Q: The target is a cell wall hydrolase from Lachnospiraceae, possibly just one domain of it.

Target sequence: MFLDELVKEEQENDPNISTAVAQERISETDSTNIWWLSCTLYHECRSLNDEAQIAVASVIMNRVKSDKFPNTIFEVLIQPGQYAFVNDEIIWGEPDERAIKNAEYVYWNGSQISENVLFQAEFLQGSGVWKQIDNQYFCYE

Starting minibinder: QDKEFIGKIIKIVSIALKNIRYAKKEVKKAIKKTDDPETKKKLKKYYKRLDAMEEQALEALEKYEEKMKEAQ

Predicted structure:
């Protein structure tokens, strides 16, 4: 989706704002979403390799697009029993540079795994394993 | 979604809001204490990010509180 289309949507949502203000809000939204994603990678899998971090972020993006989950990153992250990071760690510390780079990569390029892969855990879930990376199972719905 | 599920979400969002607001307060203190212009600039940018995170959490809280009313 191009910036011009996003600016139009933002101005439809708040018609009294200028194009410059709308563009700034879109940038802040992207920055905030990347930060949530970065914090999740740092909290959940800072010890895992890049492939695992990219897969974890990809599951989150798959969930955002799925009819079975809410359609914003923050709402996906607050689903009960899914991500514990909304406690102290997300607020107290900055994610490391690797988590930020991996989150940015997935955010801008989209999910790097099959969109049917909706589960990730240290145990099996769903209908079958797409892949095991390190100690994480990535599973189909 | 049932009332128990929605209630868990509201609790999680409420905790997130509390933590964000605490972080905003601490960052504001750090801005006042910092004389280095580059550090102050980074802290002001972080404060603005925390503002945006708070706004997202407040929007989510409002959404799920409305869903709770509908479930009752």

A: All structures and binding outcomes here are computed predictions, not measurements.

Q: Rate the binder mutations K48D+Y64M as positive, negative, or null for affinity.

A: Strongly negative, the prediction says. In the starting design's second helix, K48 forms a salt bridge with target E28, while Y64 hydrogen-bonds to and rests against target E75. The mutant has no reliable predicted pose. Aspartate could repel E28 and methionine lacks tyrosine's hydroxyl, so either could be responsible. The starting design remains the running best.

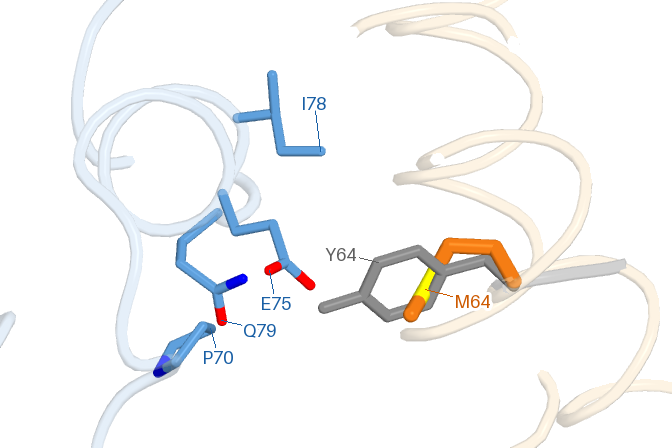
Y64M laid onto the earlier pose near target P70, E75, I78 and Q79, with the old side chain gray, the new one orange and target residues blue. Each close-up shows one of several predicted models, with close polar atoms joined by dashes; the text goes by what most predictions agree on, which may be fewer bonds.

Q: Will the target be bound less tightly after A57M+Y64N?

A: Yes, less tightly, by prediction. Binder A57, also in the second helix, sits against target F74. Methionine may crowd that spot, and asparagine may be too short to replace Y64 at target E75. With an uncertain pose and simultaneous mutations, the cause stays open. Neither is kept.

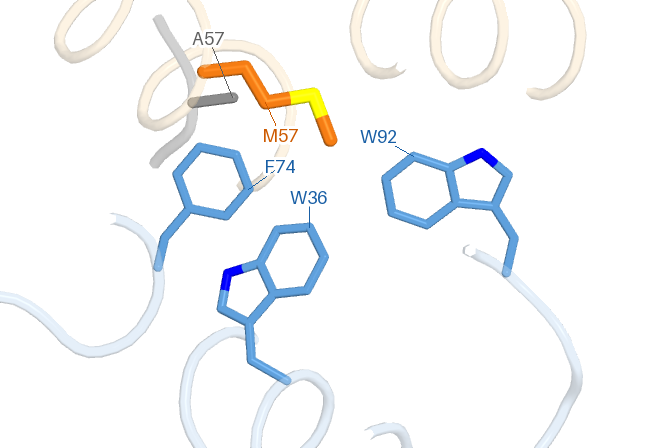
A57M with target W36, F74 and W92.

Q: Estimate whether M53W improves, impairs, or maintains binding.

A: It likely impairs binding severely. Binder M53 lies against target W35 and W36, and the mutant finds no convincing placement. A flexible methionine can mould itself around those rings, whereas a rigid, bulky tryptophan probably cannot fit. M53 stays.

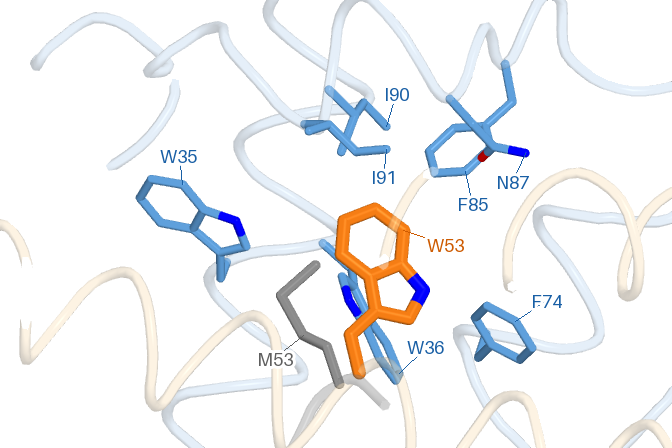
M53W with target W35, W36, F74, F85, N87, I90 and I91.

Q: Does A57E make the binder stick better?

A: No, predicted binding is far worse, and the pose is again unreliable. Glutamate would put a larger, charged group where alanine meets the nonpolar ring of target F74. Together with the methionine mutant, this suggests that position 57 needs to stay small, so alanine is retained.

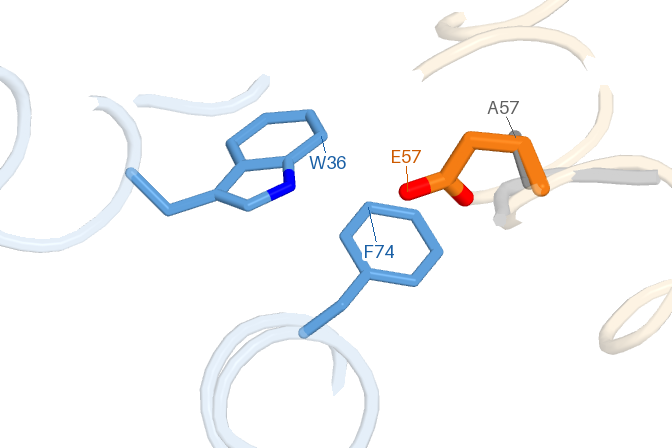
A57E laid onto the earlier pose beside target W36 and F74.

Q: Is A16V positive, negative, or null for affinity?

A: Strongly positive, most likely. In the binder's first helix, A16 only grazes target V86, but valine reaches target F74 and W92. Binder M53 also gains contact with target T32. The extra methyl groups appear to fill a hydrophobic gap that alanine leaves open. This mutant becomes the running best.

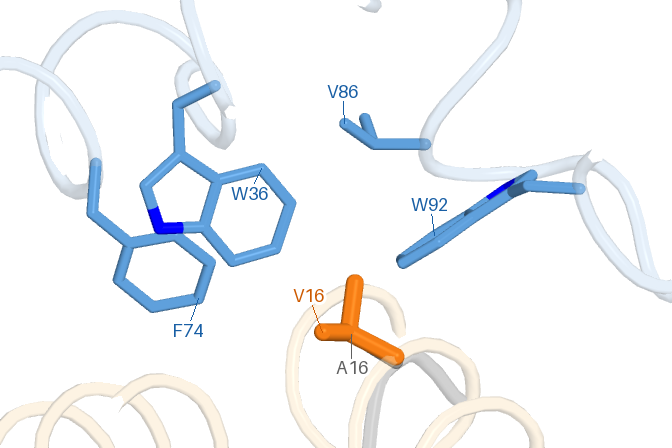
A16V with target W36, F74, V86 and W92.

Q: Will F5W+R49Q loosen the hold on the target?

A: No, the modelled hold is tighter. Tryptophan, early in the first helix, rests on target P80 as phenylalanine did. Glutamine, in the second, keeps arginine's contact with target W35 and adds a hydrogen bond to target S31.

Elsewhere, binder I15 and I20 meet target D88 and W92 respectively, and binder K18 pairs with target E89, though M53 and K63 lose some packing. A broader ring and a new hydrogen bond could each help, so the credit cannot be divided. Both join the running best.

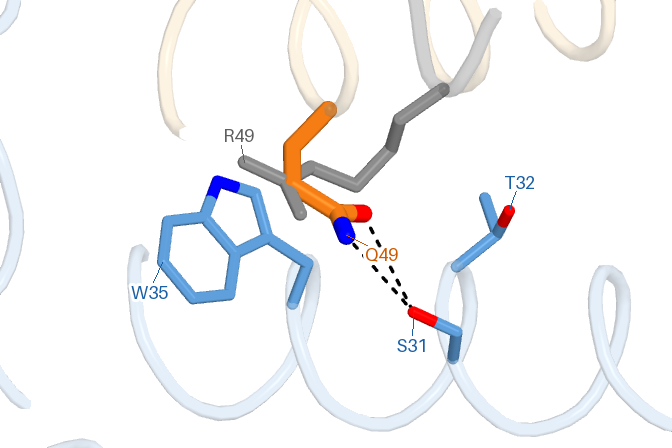
R49Q with target S31, T32 and W35.

Q: Would K18P+Y64F improve, impair, or maintain binding?

A: It likely impairs binding badly. Proline gives up binder K18's salt bridge to target E89 and may distort the first helix: nearby, I15 leaves target D88 and E89, and N19 loses its hydrogen bond to the backbone of target I90. Phenylalanine still touches target E75 but cannot hydrogen-bond to it. Either change could be costly, and both are dropped.

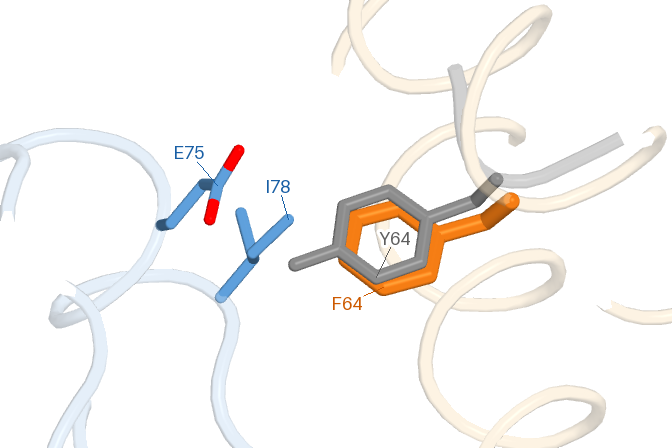
Y64F with target E75 and I78.

Q: Does the binder stick better with I20L+L43E?

A: No, predicted binding stays roughly where it was. Leucine at binder position 20 leans on target W92 just as isoleucine does. Binder L43 scarcely reaches target E94, and glutamate there makes no lasting contact. The interface seems little changed, and the running best stands.

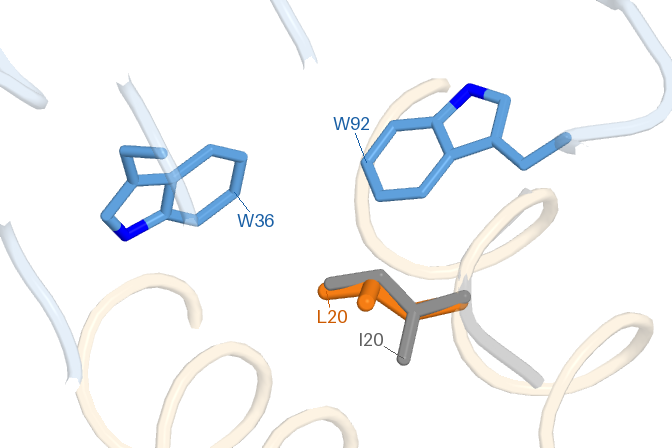
I20L with target W36 and W92.

Q: How would you rate A23L: positive, negative, or null?

A: Null, most likely. Alanine and leucine alike only brush target W92 from the first helix. Small shifts elsewhere may cancel: binder V16 and Q49 gain contacts with target W92 and T32 respectively, while I15 loses target D88 and Y46 loses target G93 and E94. The mutation is not adopted.

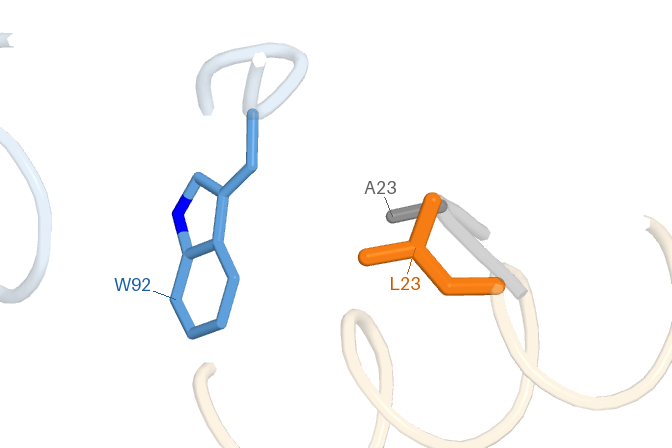
A23L beside target W92.

Q: Is the target bound less tightly after A23Y+Q49N?

A: Yes, it is expected to be. Unlike alanine, tyrosine lies against target I91 and W92 and hydrogen-bonds to the W92 backbone. But the shorter asparagine loses Q49's hydrogen bond to target S31 and hardly reaches W35. Binder A52 gains target T32, while I15 and K18 lose contacts across target N87 to E89.

Those losses may outweigh the gains, though neither mutation is tested alone. New contacts evidently do not guarantee a better design, and the pair is set aside.

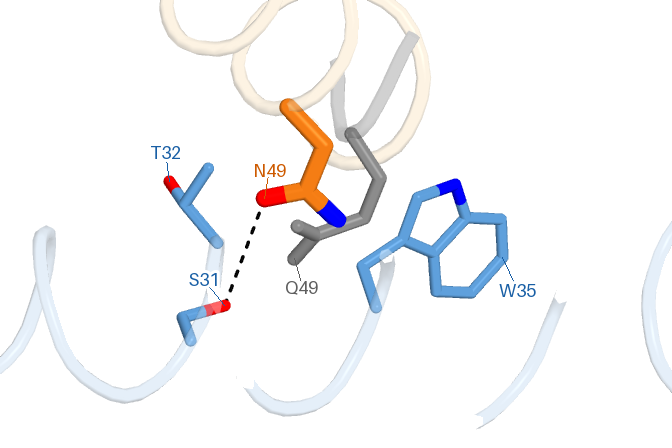
Q49N with target S31, T32 and W35.

Q: Estimate whether binding is improved, impaired, or maintained by K42R.

A: Likely improved. Binder K42, in the second helix, makes only glancing contact with target E94, whereas arginine lies against it and forms a salt bridge. Its longer reach and broad charged tip probably suit this loop glutamate. Binder V16 also picks up target W92, while I15 loses target N87. This is the new running best.

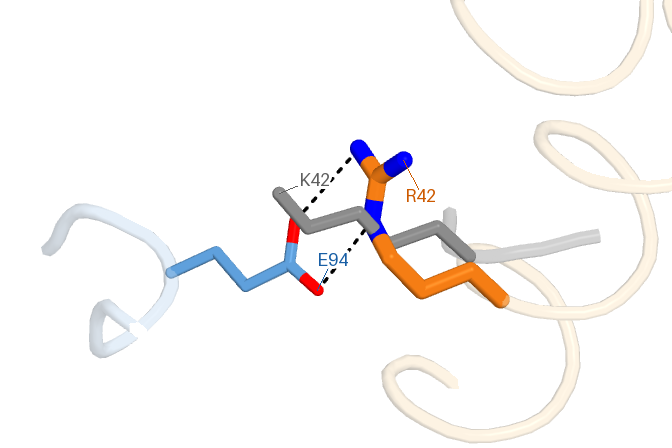
K42R beside target E94.

Q: Does Y64K help the binder stick?

A: No, computed binding is much worse. Lysine replaces tyrosine's hydrogen bond to target E75 with a salt bridge, but binder K63 loses its own bridge to that residue. Binder V16 and A57 also come away from target F74, although Q56 now touches it.

Every mutant that replaces Y64 fares worse, and this one isolates the position. The rigid ring and its hydroxyl may together set the helix in place in a way that charge alone cannot. Y64 stays.

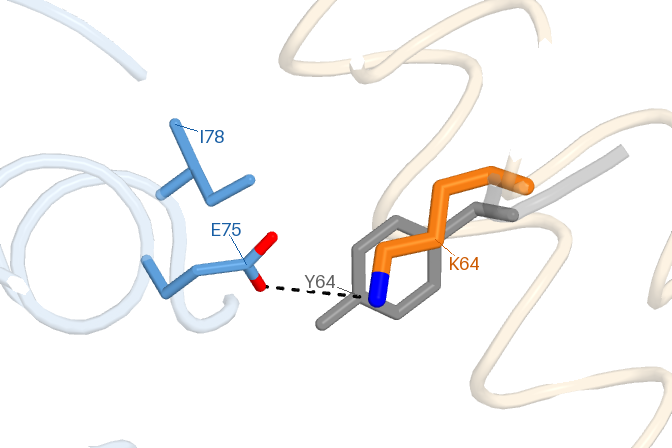
Y64K with target E75 and I78.

Q: Rate K63N as positive, negative, or null.

A: Null, most likely. Asparagine loses binder K63's salt bridge to target E75 and finds no stable partner. Binder V13 and V16 also lose hydrophobic contacts, while Q56 gains target F74. The contacts do not explain why this costs so little, but the bridge appears dispensable, so its loss is unlikely to account for Y64K. The running best keeps K63.

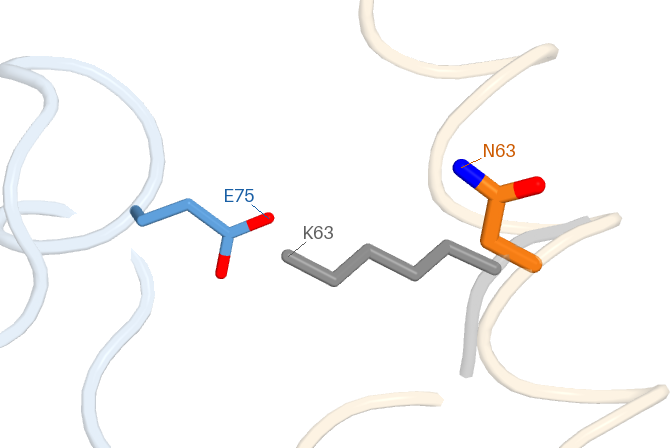
K63N beside target E75.

Q: Will binding be less tight after A52E?

A: Yes, the model has it weaker. Binder A52, midway along the second helix, just skims target T32. Glutamate hydrogen-bonds to T32 but also presses against target E28, bringing like charges together. Binder I15 and L50 lose target D88 and W92 respectively. Repulsion plausibly outweighs the new bond, and alanine stays.

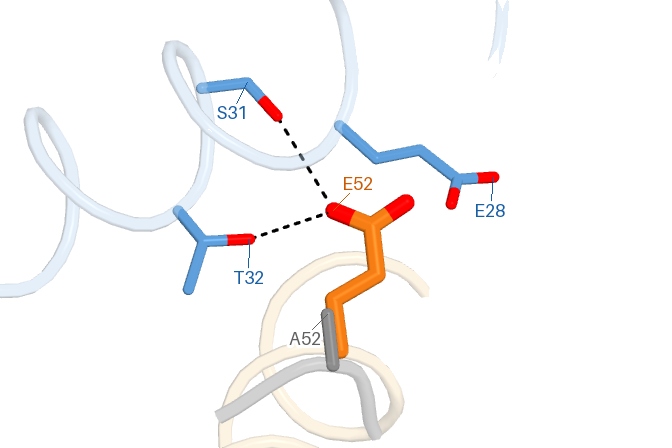
A52E with target E28, S31 and T32.

Q: Does L43F improve, impair, or maintain binding?

A: It likely maintains it. Phenylalanine, like leucine, is barely within reach of target E94. Given the similar result with glutamate, binder position 43 seems too peripheral to matter much. The running best is unchanged.

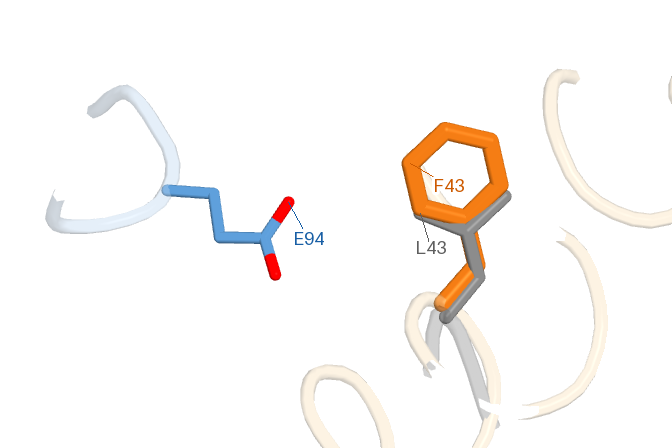
L43F beside target E94.

Q: Does A52S make the binder stick better?

A: No, it is predicted to bind about as well. Serine settles against target T32, which alanine only skims, with no evident benefit. Its tolerance suggests that glutamate's trouble at this binder position is charge or size rather than polarity. It is not carried forward.

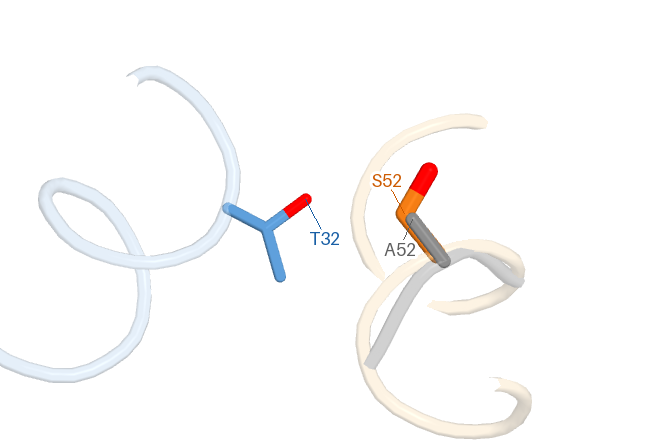
A52S beside target T32.

Q: Which design is best overall?

A: The one carrying F5W+A16V+K42R+R49Q. It has a confidently modelled interface and is predicted to bind far better than the start.

Final sequence: QDKEWIGKIIKIVSIVLKNIRYAKKEVKKAIKKTDDPETKKRLKKYYKQLDAMEEQALEALEKYEEKMKEAQ

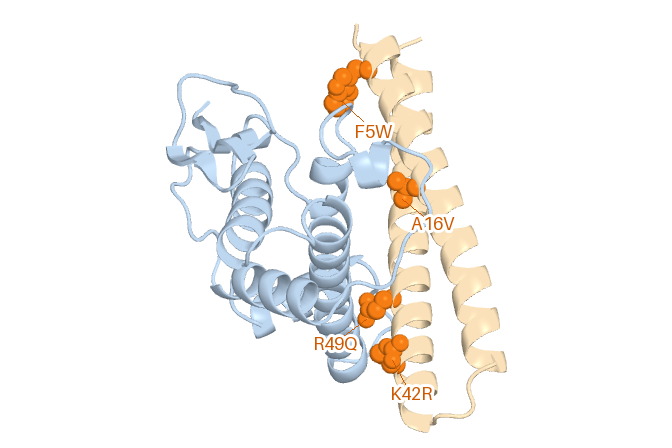
The whole final complex, with the target pale blue, the binder pale orange and side chains that differ from the start as orange spheres.

Q: What does this target want from a binder?

A: The predictions favor a closely fitted hydrophobic center. On the binder's first helix, valine at 16 nestles among target W36, F74, V86 and W92, and gives the largest gain from a lone mutation. Binder W5, I9, I12 and V13 cover the target's I78 and P80 patch, while I20 meets W92. On the second helix, the favored residues are a flexible methionine at 53 against target W36 and W92, and a small alanine at 57 against F74.

Around that center, the predictions favor polar groups with the right reach: arginine at binder 42 for target E94, tyrosine at 64 for E75, and probably glutamine at 49 for S31. Binder N19 and Y46 also hydrogen-bond to the backbone of the target's D88 to P95 loop, though neither is varied. Binder positions 43 and 63 look tolerant, as does leucine at 20 or 23.

The predictions disfavor a bulky ring at 53, larger or charged residues at 57, replacing Y64, and an acid at 52 beside target E28. Aspartate at 48, proline at 18 and asparagine at 49 also look best avoided, although each appears only alongside another mutation.